User: A tryptophan sits among leucines and polar loop residues at a site on the target, a lytic transglycosylase catalytic protein from Pseudomonadota. What suits this surface in a 66-residue minibinder?

Target: MRRRLGSIAIIAAGAWLACANARADCFDEAAKYQKVNPLILRAIAWQESRNRPDALNRNLNGSTDYGLMQINSVHLPALSRYGIGRDTLMEPCKSVYIAAWHLRQKMDRYGNTWQAVGAYHSETPALRDTYAKQIAAILAQWKLLPQPR

Starting binder: MELTEEEQEIQNNEIFEFFKSAVLYGMEELIEELIKSYKKNKKLYKRMMKYLKEKYPKYYEKFKDV

Predicted starting complex, target first:
Amino acid sequence: MRRRLGSIAIIAAGAWLACANARADCFDEAAKYQKVNPLILRAIAWQESRNRPDALNRNLNGSTDYGLMQINSVHLPALSRYGIGRDTLMEPCKSVYIAAWHLRQKMDRYGNTWQAVGAYHSETPALRDTYAKQIAAILAQWKLLPQPR
Amino acid sequence: MELTEEEQEIQNNEIFEFFKSAVLYGMEELIEELIKSYKKNKKLYKRMMKYLKEKYPKYYEKFKDV
């Protein structure tokens, strides 16, 4: 079974470097519409699901995180006004559009800042700031930022 | 494993596209971070600063001495 673990790691790292321009349609379009950085959206996808559009995670409070961008079920009541249900959250490109919209709301509130990126995950300052660092670390793994000292 | 010259050029192009996005969407913390981080990469730095000077002169003035 060792072959499965090695294959997953290689695919994940190589896919982002090789496919950054190949996936320009969904991330770039959503980012343009919401006026957010498309590479930050791609880094959020990596952080949340390792780019797995079928990801499902049950949280301790009984909520569920859905799909590529791990959109929490707490958002479903508000999203229902737009005809967006659970199945929509599992569609890869629609998940990206919803995440971009969510990130835009944070950037409207906090400015176009790392604080807003962290707030995508949590409004709690310690969790917020940790998340922003995790996103920056992914961009550094992709060689878009240098590694921290 | 060290990058080949070709791989470095591809990486520089990706960093430059990231920089343009940071500028376009006004994430000033990220703009400054990228300029500081790649100041010693002379080709990339010149390309970034030329882009600011030509298209975003307020950002050029703000970040030229960082």

Advisor: That tryptophan is Trp114. All structures and binding outcomes here are computed predictions, not measurements. Each mutant is compared with the template, the best design so far. Swapped residues are always the binder's, and the residues they touch are the target's.

User: What do Glu14Tyr, Ile15Arg and Ser21Trp do?

Advisor: In the first helix, Ile15 rests on Leu144, Glu14 grazes it, and Ser21 brushes Asn37 and Pro38. Predicted binding is far weaker, with no reliable pose. The larger side chains may crowd the interface.

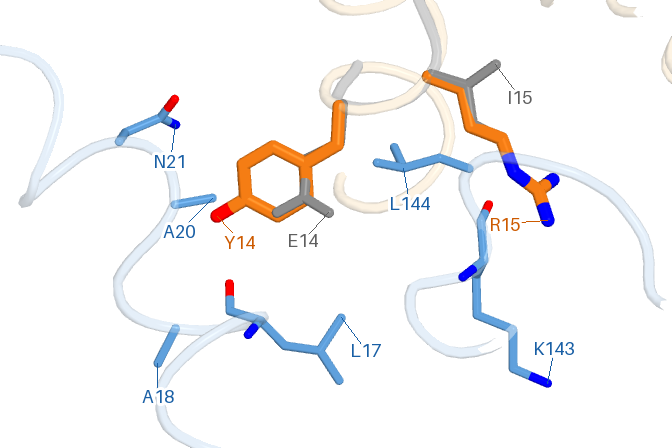
Glu14Tyr and Ile15Arg on the template's pose near Leu144, with old side chains gray, new ones orange and target residues blue. Throughout, dashed lines are the polar contacts of just the one model drawn; the description keeps to bonds found in a majority of the models.

User: And Gly26Ser, Met27Tyr and Glu29Val?

Advisor: In the binder's loop, Gly26 skims Asn112, while Met27 lies against Ile40, Thr113 and Trp114. Glu29, in the second helix, hydrogen-bonds to Trp114's backbone. The calculation strongly disfavors this mutant and cannot place it confidently. Valine's inability to make that bond may contribute.

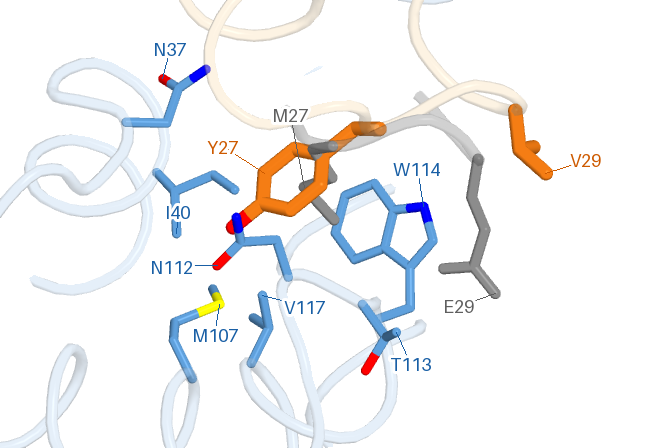
Met27Tyr and Glu29Val near Ile40 and Trp114.

User: What about Phe18Trp, Ala22Phe and Glu29Asp?

Advisor: Phe18 nestles among Asn37, Leu39, Leu139, Leu144 and Leu145, Ala22 grazes Asn37, and Glu29 meets Thr113 and Trp114. Predicted binding is much weaker, the pose uncertain. Possibly the rings are too large, or aspartate too short.

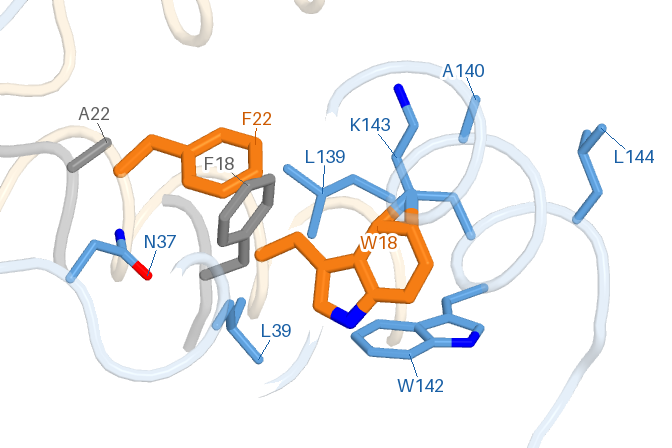
Phe18Trp and Ala22Phe near Asn37, Leu39 and Leu139.

User: Glu33Phe with Leu34Gln?

Advisor: Glu33 lightly touches Trp114 and Leu145, and Leu34 leans on Leu145. The pair is heavily disfavored, leaving no dependable pose. Polar glutamine may spoil the contact between leucines.

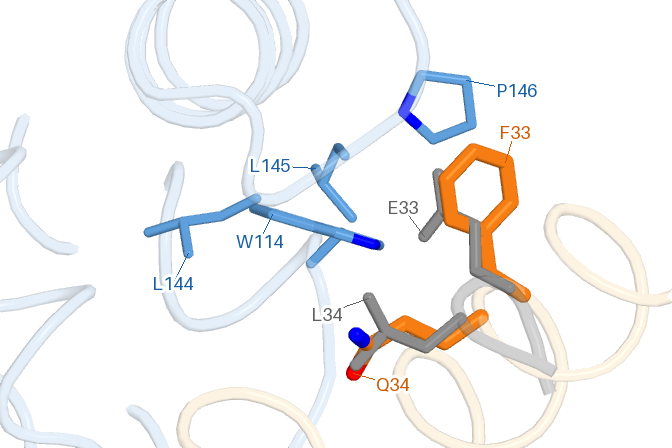
Glu33Phe and Leu34Gln beside Trp114 and Leu145.

User: How do Ile15Leu, Phe18Trp, Ser21Ala and Leu30Thr fare?

Advisor: Ile15 and Phe18 cover the target's leucine patch, while Ser21 brushes Pro38 and Leu30 brushes Leu145. Predicted binding falls sharply, and no clear pose emerges. The patch may be sensitive to shape as well as hydrophobicity.

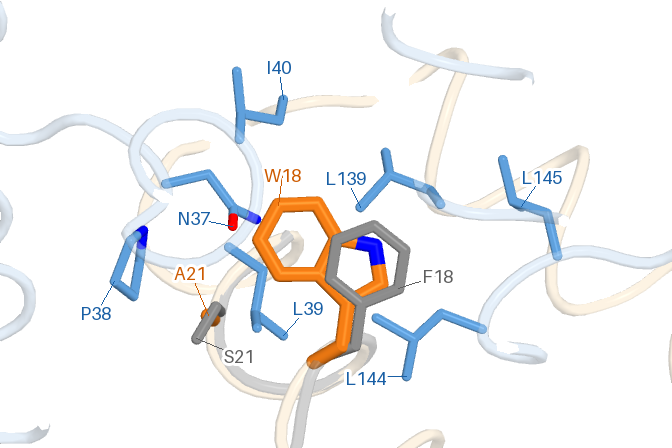
Phe18Trp and Ser21Ala on the template's pose, near Pro38 and Leu39.

User: Tyr25Glu, Gly26Ser and Tyr38Trp?

Advisor: Tyr25 lies along Lys35, Val36 and Asn37, Gly26 skims Asn112, and Tyr38 touches Pro146 and bonds to Leu144's backbone. Predicted binding is weaker. Glu25 bonds to Asn37's backbone, Ser26 still skims Asn112, and Trp38 keeps the Leu144 bond while adding packing. Losing the ring's contact with Lys35 and Val36 may outweigh the gains.

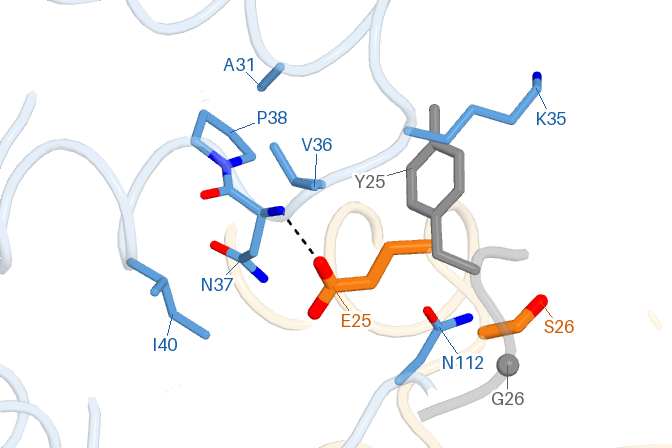
Tyr25Glu and Gly26Ser near Lys35, Asn37 and Asn112.

User: What follows from Glu14Ile, Phe18Gly, Gly26Tyr and Glu29His?

Advisor: Glu14 and Gly26 make only glancing contact, whereas Phe18 fills the leucine patch and Glu29 bonds to Trp114. The calculation strongly disfavors the set, finding no settled pose. Glycine probably leaves the patch uncovered.

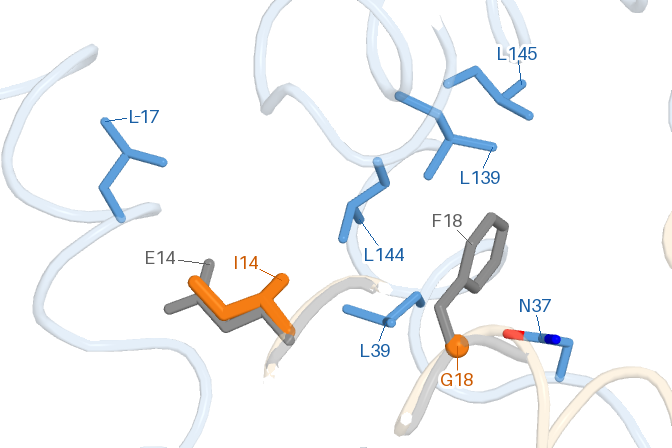
Phe18Gly and Glu14Ile on the template's pose, near Leu39 and Leu144.

User: Phe18Trp, Tyr25Trp, Glu29Phe and Ser37Leu?

Advisor: The old residues meet the leucine patch, the Lys35 loop, Trp114 and Pro146, respectively. Predicted binding is far weaker, without a trustworthy pose. Added bulk across the face may prevent a close fit.

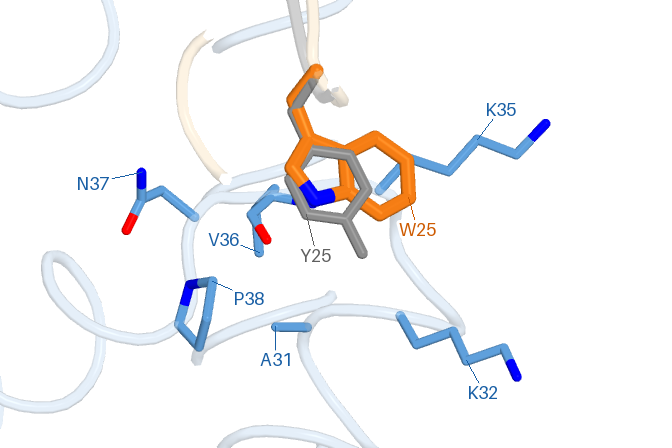
Tyr25Trp on the template's pose, beside Lys35 and Val36.

User: And Ala22Thr, Glu28Gln, Glu29Val and Leu34Ser?

Advisor: Ala22 grazes Asn37 and Glu28 grazes Asn112, while Glu29 holds Trp114 and Leu34 meets Leu145. This mutant is heavily disfavored, its placement unresolved. It plausibly sacrifices both a hydrogen bond and hydrophobic packing.

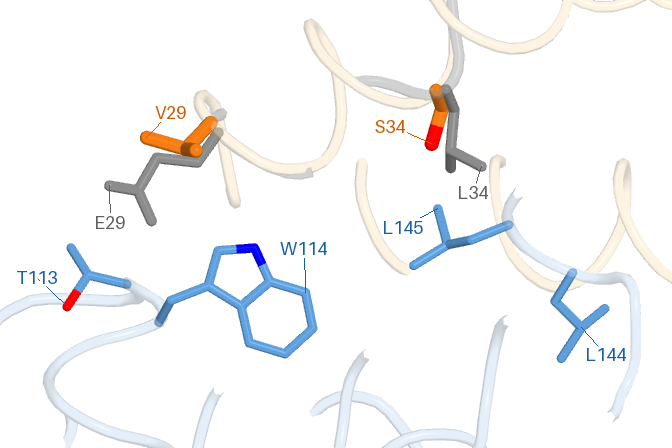
Glu29Val and Leu34Ser on the template's pose, near Trp114 and Leu145.

User: What of Gln11Tyr, Ala22Leu, Met27Ser and Glu29Phe?

Advisor: Gln11 rests on Lys143, Ala22 brushes Asn37, and Met27 and Glu29 both contact Trp114. Much weaker binding is predicted, with no firm pose. Both contacts with the tryptophan may suffer.

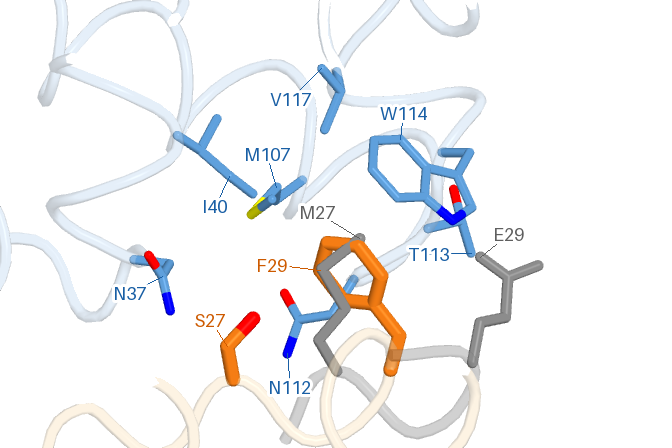
Glu29Phe and Met27Ser near Thr113 and Trp114.

User: Ile15Glu, Glu28Gln and Glu33Trp?

Advisor: Ile15 sits against Leu144, and both glutamates scarcely reach the target. The calculation strongly disfavors these swaps and leaves the pose in doubt. A charge beside that leucine could be costly.

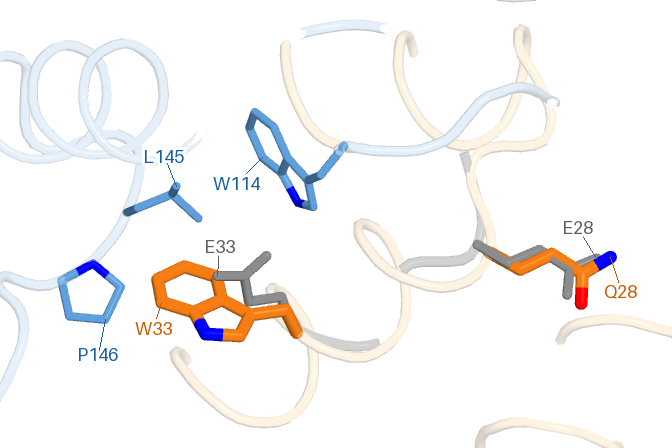
Glu33Trp and Glu28Gln on the template's pose, with Trp114 and Leu145.

User: How about Tyr25Phe, Glu29Arg and Tyr38Gln?

Advisor: Tyr25 lines the Lys35 loop, while Glu29 and Tyr38 bond to the target's backbone. Predicted binding drops steeply, and no pose is convincing. Charge reversal at binder position 29 is one possible cause.

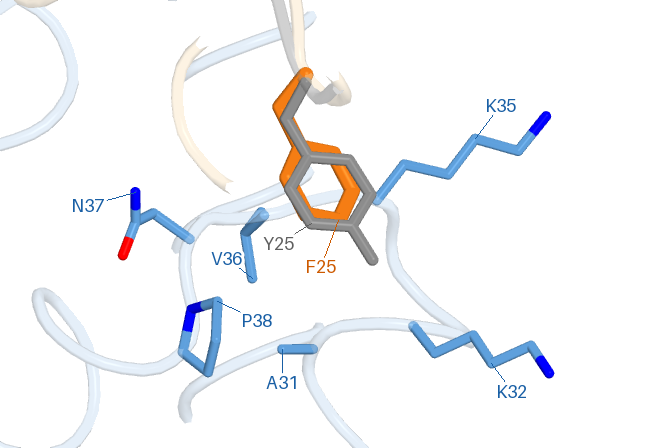
Tyr25Phe on the template's pose, near Lys35 and Asn37.

User: Ile15Val with Tyr38Arg?

Advisor: Ile15 packs against Leu144, and Tyr38 bonds to its backbone. Predicted binding is stronger, so this becomes the template. Val15 only grazes Lys143 and Leu144, Arg38 bonds to both backbones, and binder Leu30 now presses on Leu145. Arginine's hydrogen-bond donors may suit the loop's carbonyls, though neither swap is tested alone.

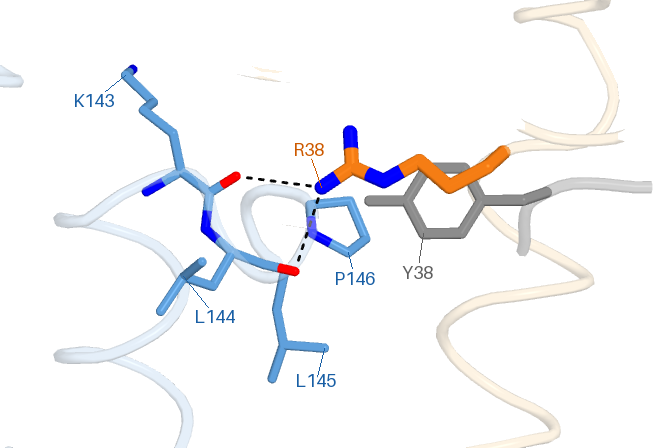
Tyr38Arg beside Lys143 and Leu144.

User: Phe18Met with Tyr25Asp?

Advisor: Phe18 occupies the leucine patch, and Tyr25 covers Lys35 through Asn37. The calculation heavily disfavors the pair, yielding no reliable pose. Both surfaces may prefer flat rings.

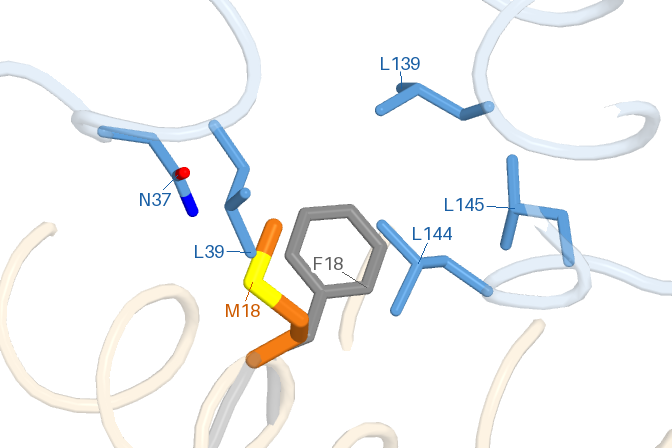
Phe18Met on the template's pose, among Leu39, Leu139 and Leu145.

User: What do Glu7Leu, Glu14Tyr, Ser21Thr and Glu29Leu do?

Advisor: Glu7 brushes Ile10, Glu14 brushes Trp16 and Leu144, Ser21 skims Asn37 and Pro38, and Glu29 bonds to Trp114. Predicted binding is far weaker, the placement uncertain. Losing Glu29's bond is again a suspect.

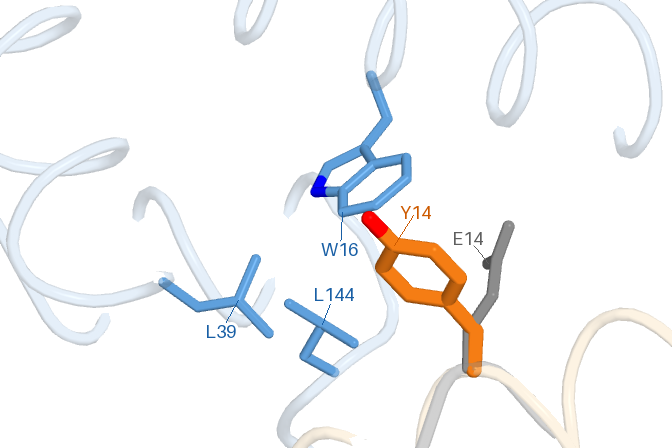
Glu14Tyr on the template's pose, near Trp16 and Leu144.

User: Leu30Ile with Arg38Trp?

Advisor: Leu30 contacts Leu145, and Arg38 bonds to the backbones of Lys143 and Leu144. This mutant is strongly disfavored and lacks a clear pose. Tryptophan offers fewer donors, and isoleucine's branching may fit poorly.

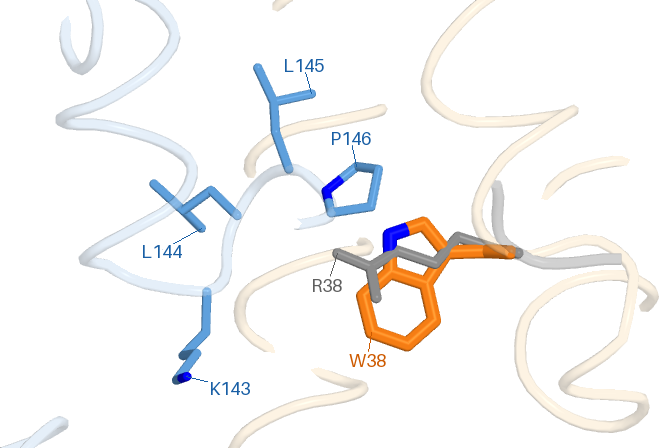
Arg38Trp on the template's pose, near Lys143 and Pro146.

User: And Ala22Ser, Met27Phe and Arg38Tyr?

Advisor: Ala22 grazes Asn37, Met27 touches Ile40, Asn112, Thr113 and Trp114, and Arg38 holds the Lys143 loop. The calculation favors this mutant, making it the template. Ser22 hydrogen-bonds to Asn37, and Phe27 keeps methionine's partners while reaching Met107 and Val117. The restored Tyr38 bonds to the same backbones as arginine, although binder Glu29 loses its packing against Thr113. A better-filled hydrophobic pocket and the new polar bond may both help.

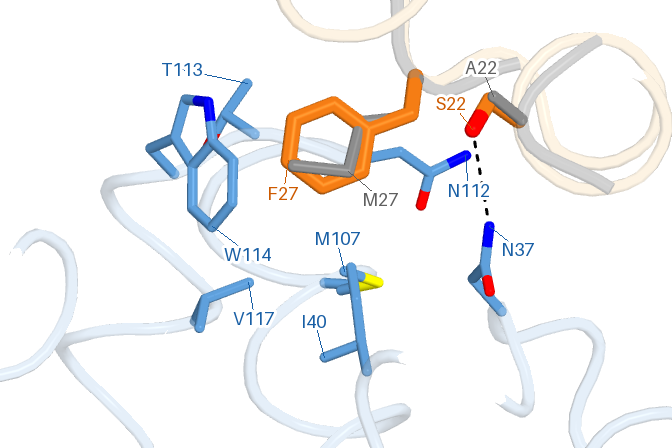
Met27Phe and Ala22Ser with Asn37, Met107, Trp114 and Val117.

User: Glu9Asp, Glu14Arg, Leu24Lys and Gly26Asn?

Advisor: Glu9 and Leu24 have no lasting target contact, Glu14 grazes Leu144, and Gly26 skims Asn112. Predicted binding is stronger, and all these swaps join the template. Arg14 bonds to Trp142's backbone, and binder Gln11 gains a bond to Lys143's. Asp9 and Lys24 remain without steady partners, while Asn26 only skims Asn112. Arginine's long reach may explain the gain, but its effect is not isolated.

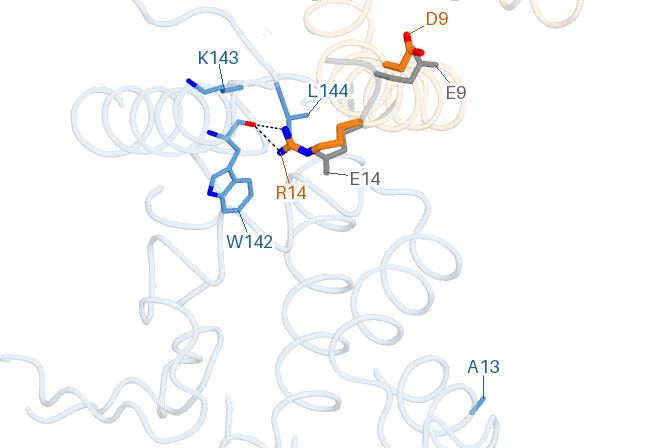
Glu14Arg and Glu9Asp, with Trp142 and Lys143.

User: What about Tyr25Thr, Phe27Lys, Glu28Lys and Ser37Arg?

Advisor: Tyr25 covers Lys35 and Val36, Phe27 fills the pocket beside Trp114, Glu28 brushes Asn112, and Ser37 meets Pro146. The calculation strongly disfavors the mutant and gives no dependable pose. Burying lysine in that pocket is probably costly.

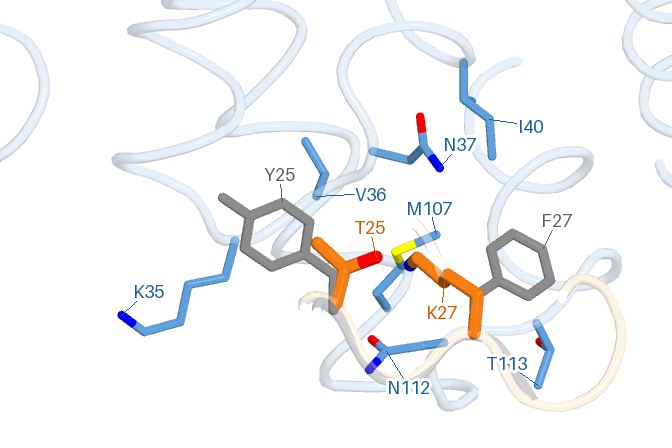
Phe27Lys and Tyr25Thr on the template's pose, near Val36, Ile40 and Met107.

User: Which design is best overall?

Advisor: The current template, whose interface is confidently modelled and whose predicted binding is far stronger than the starting binder's. It carries Glu9Asp, Glu14Arg, Ile15Val, Ala22Ser, Leu24Lys, Gly26Asn and Met27Phe.

Final binder: MELTEEEQDIQNNRVFEFFKSSVKYNFEELIEELIKSYKKNKKLYKRMMKYLKEKYPKYYEKFKDV

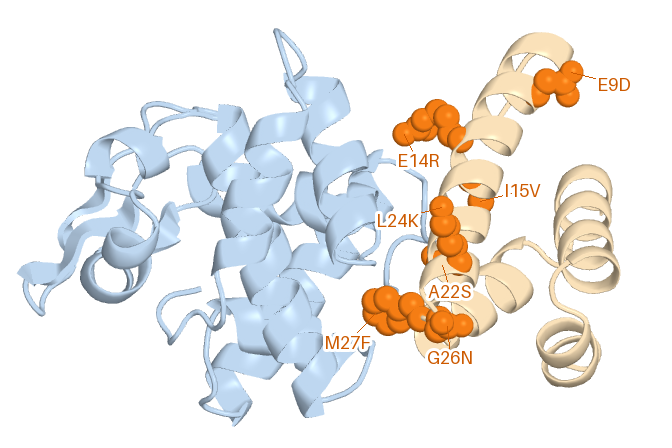
The final complex, target pale blue and binder pale orange, with changed side chains as orange spheres.

User: What does this target want from a binder?

Advisor: The predictions favor aromatic anchors: Phe18 in the target's leucine patch, Phe27 in the pocket beside Trp114, and Tyr25 along Lys35 and Val36. Binder Leu30 and Leu34 add hydrophobic packing against Leu145. Around these, the favored side chains hydrogen-bond to the target's backbone: Gln11, Arg14 and Tyr38 along Trp142 to Leu144, and Glu29 at Trp114. A small hydroxyl at binder position 22 suits target Asn37.

The predictions argue against replacing the binder's Phe18, Tyr25 or Glu29, putting polar groups at positions 27 or 34, or adding bulk at 21 or 33. Because every mutant combines swaps, these preferences remain inferences.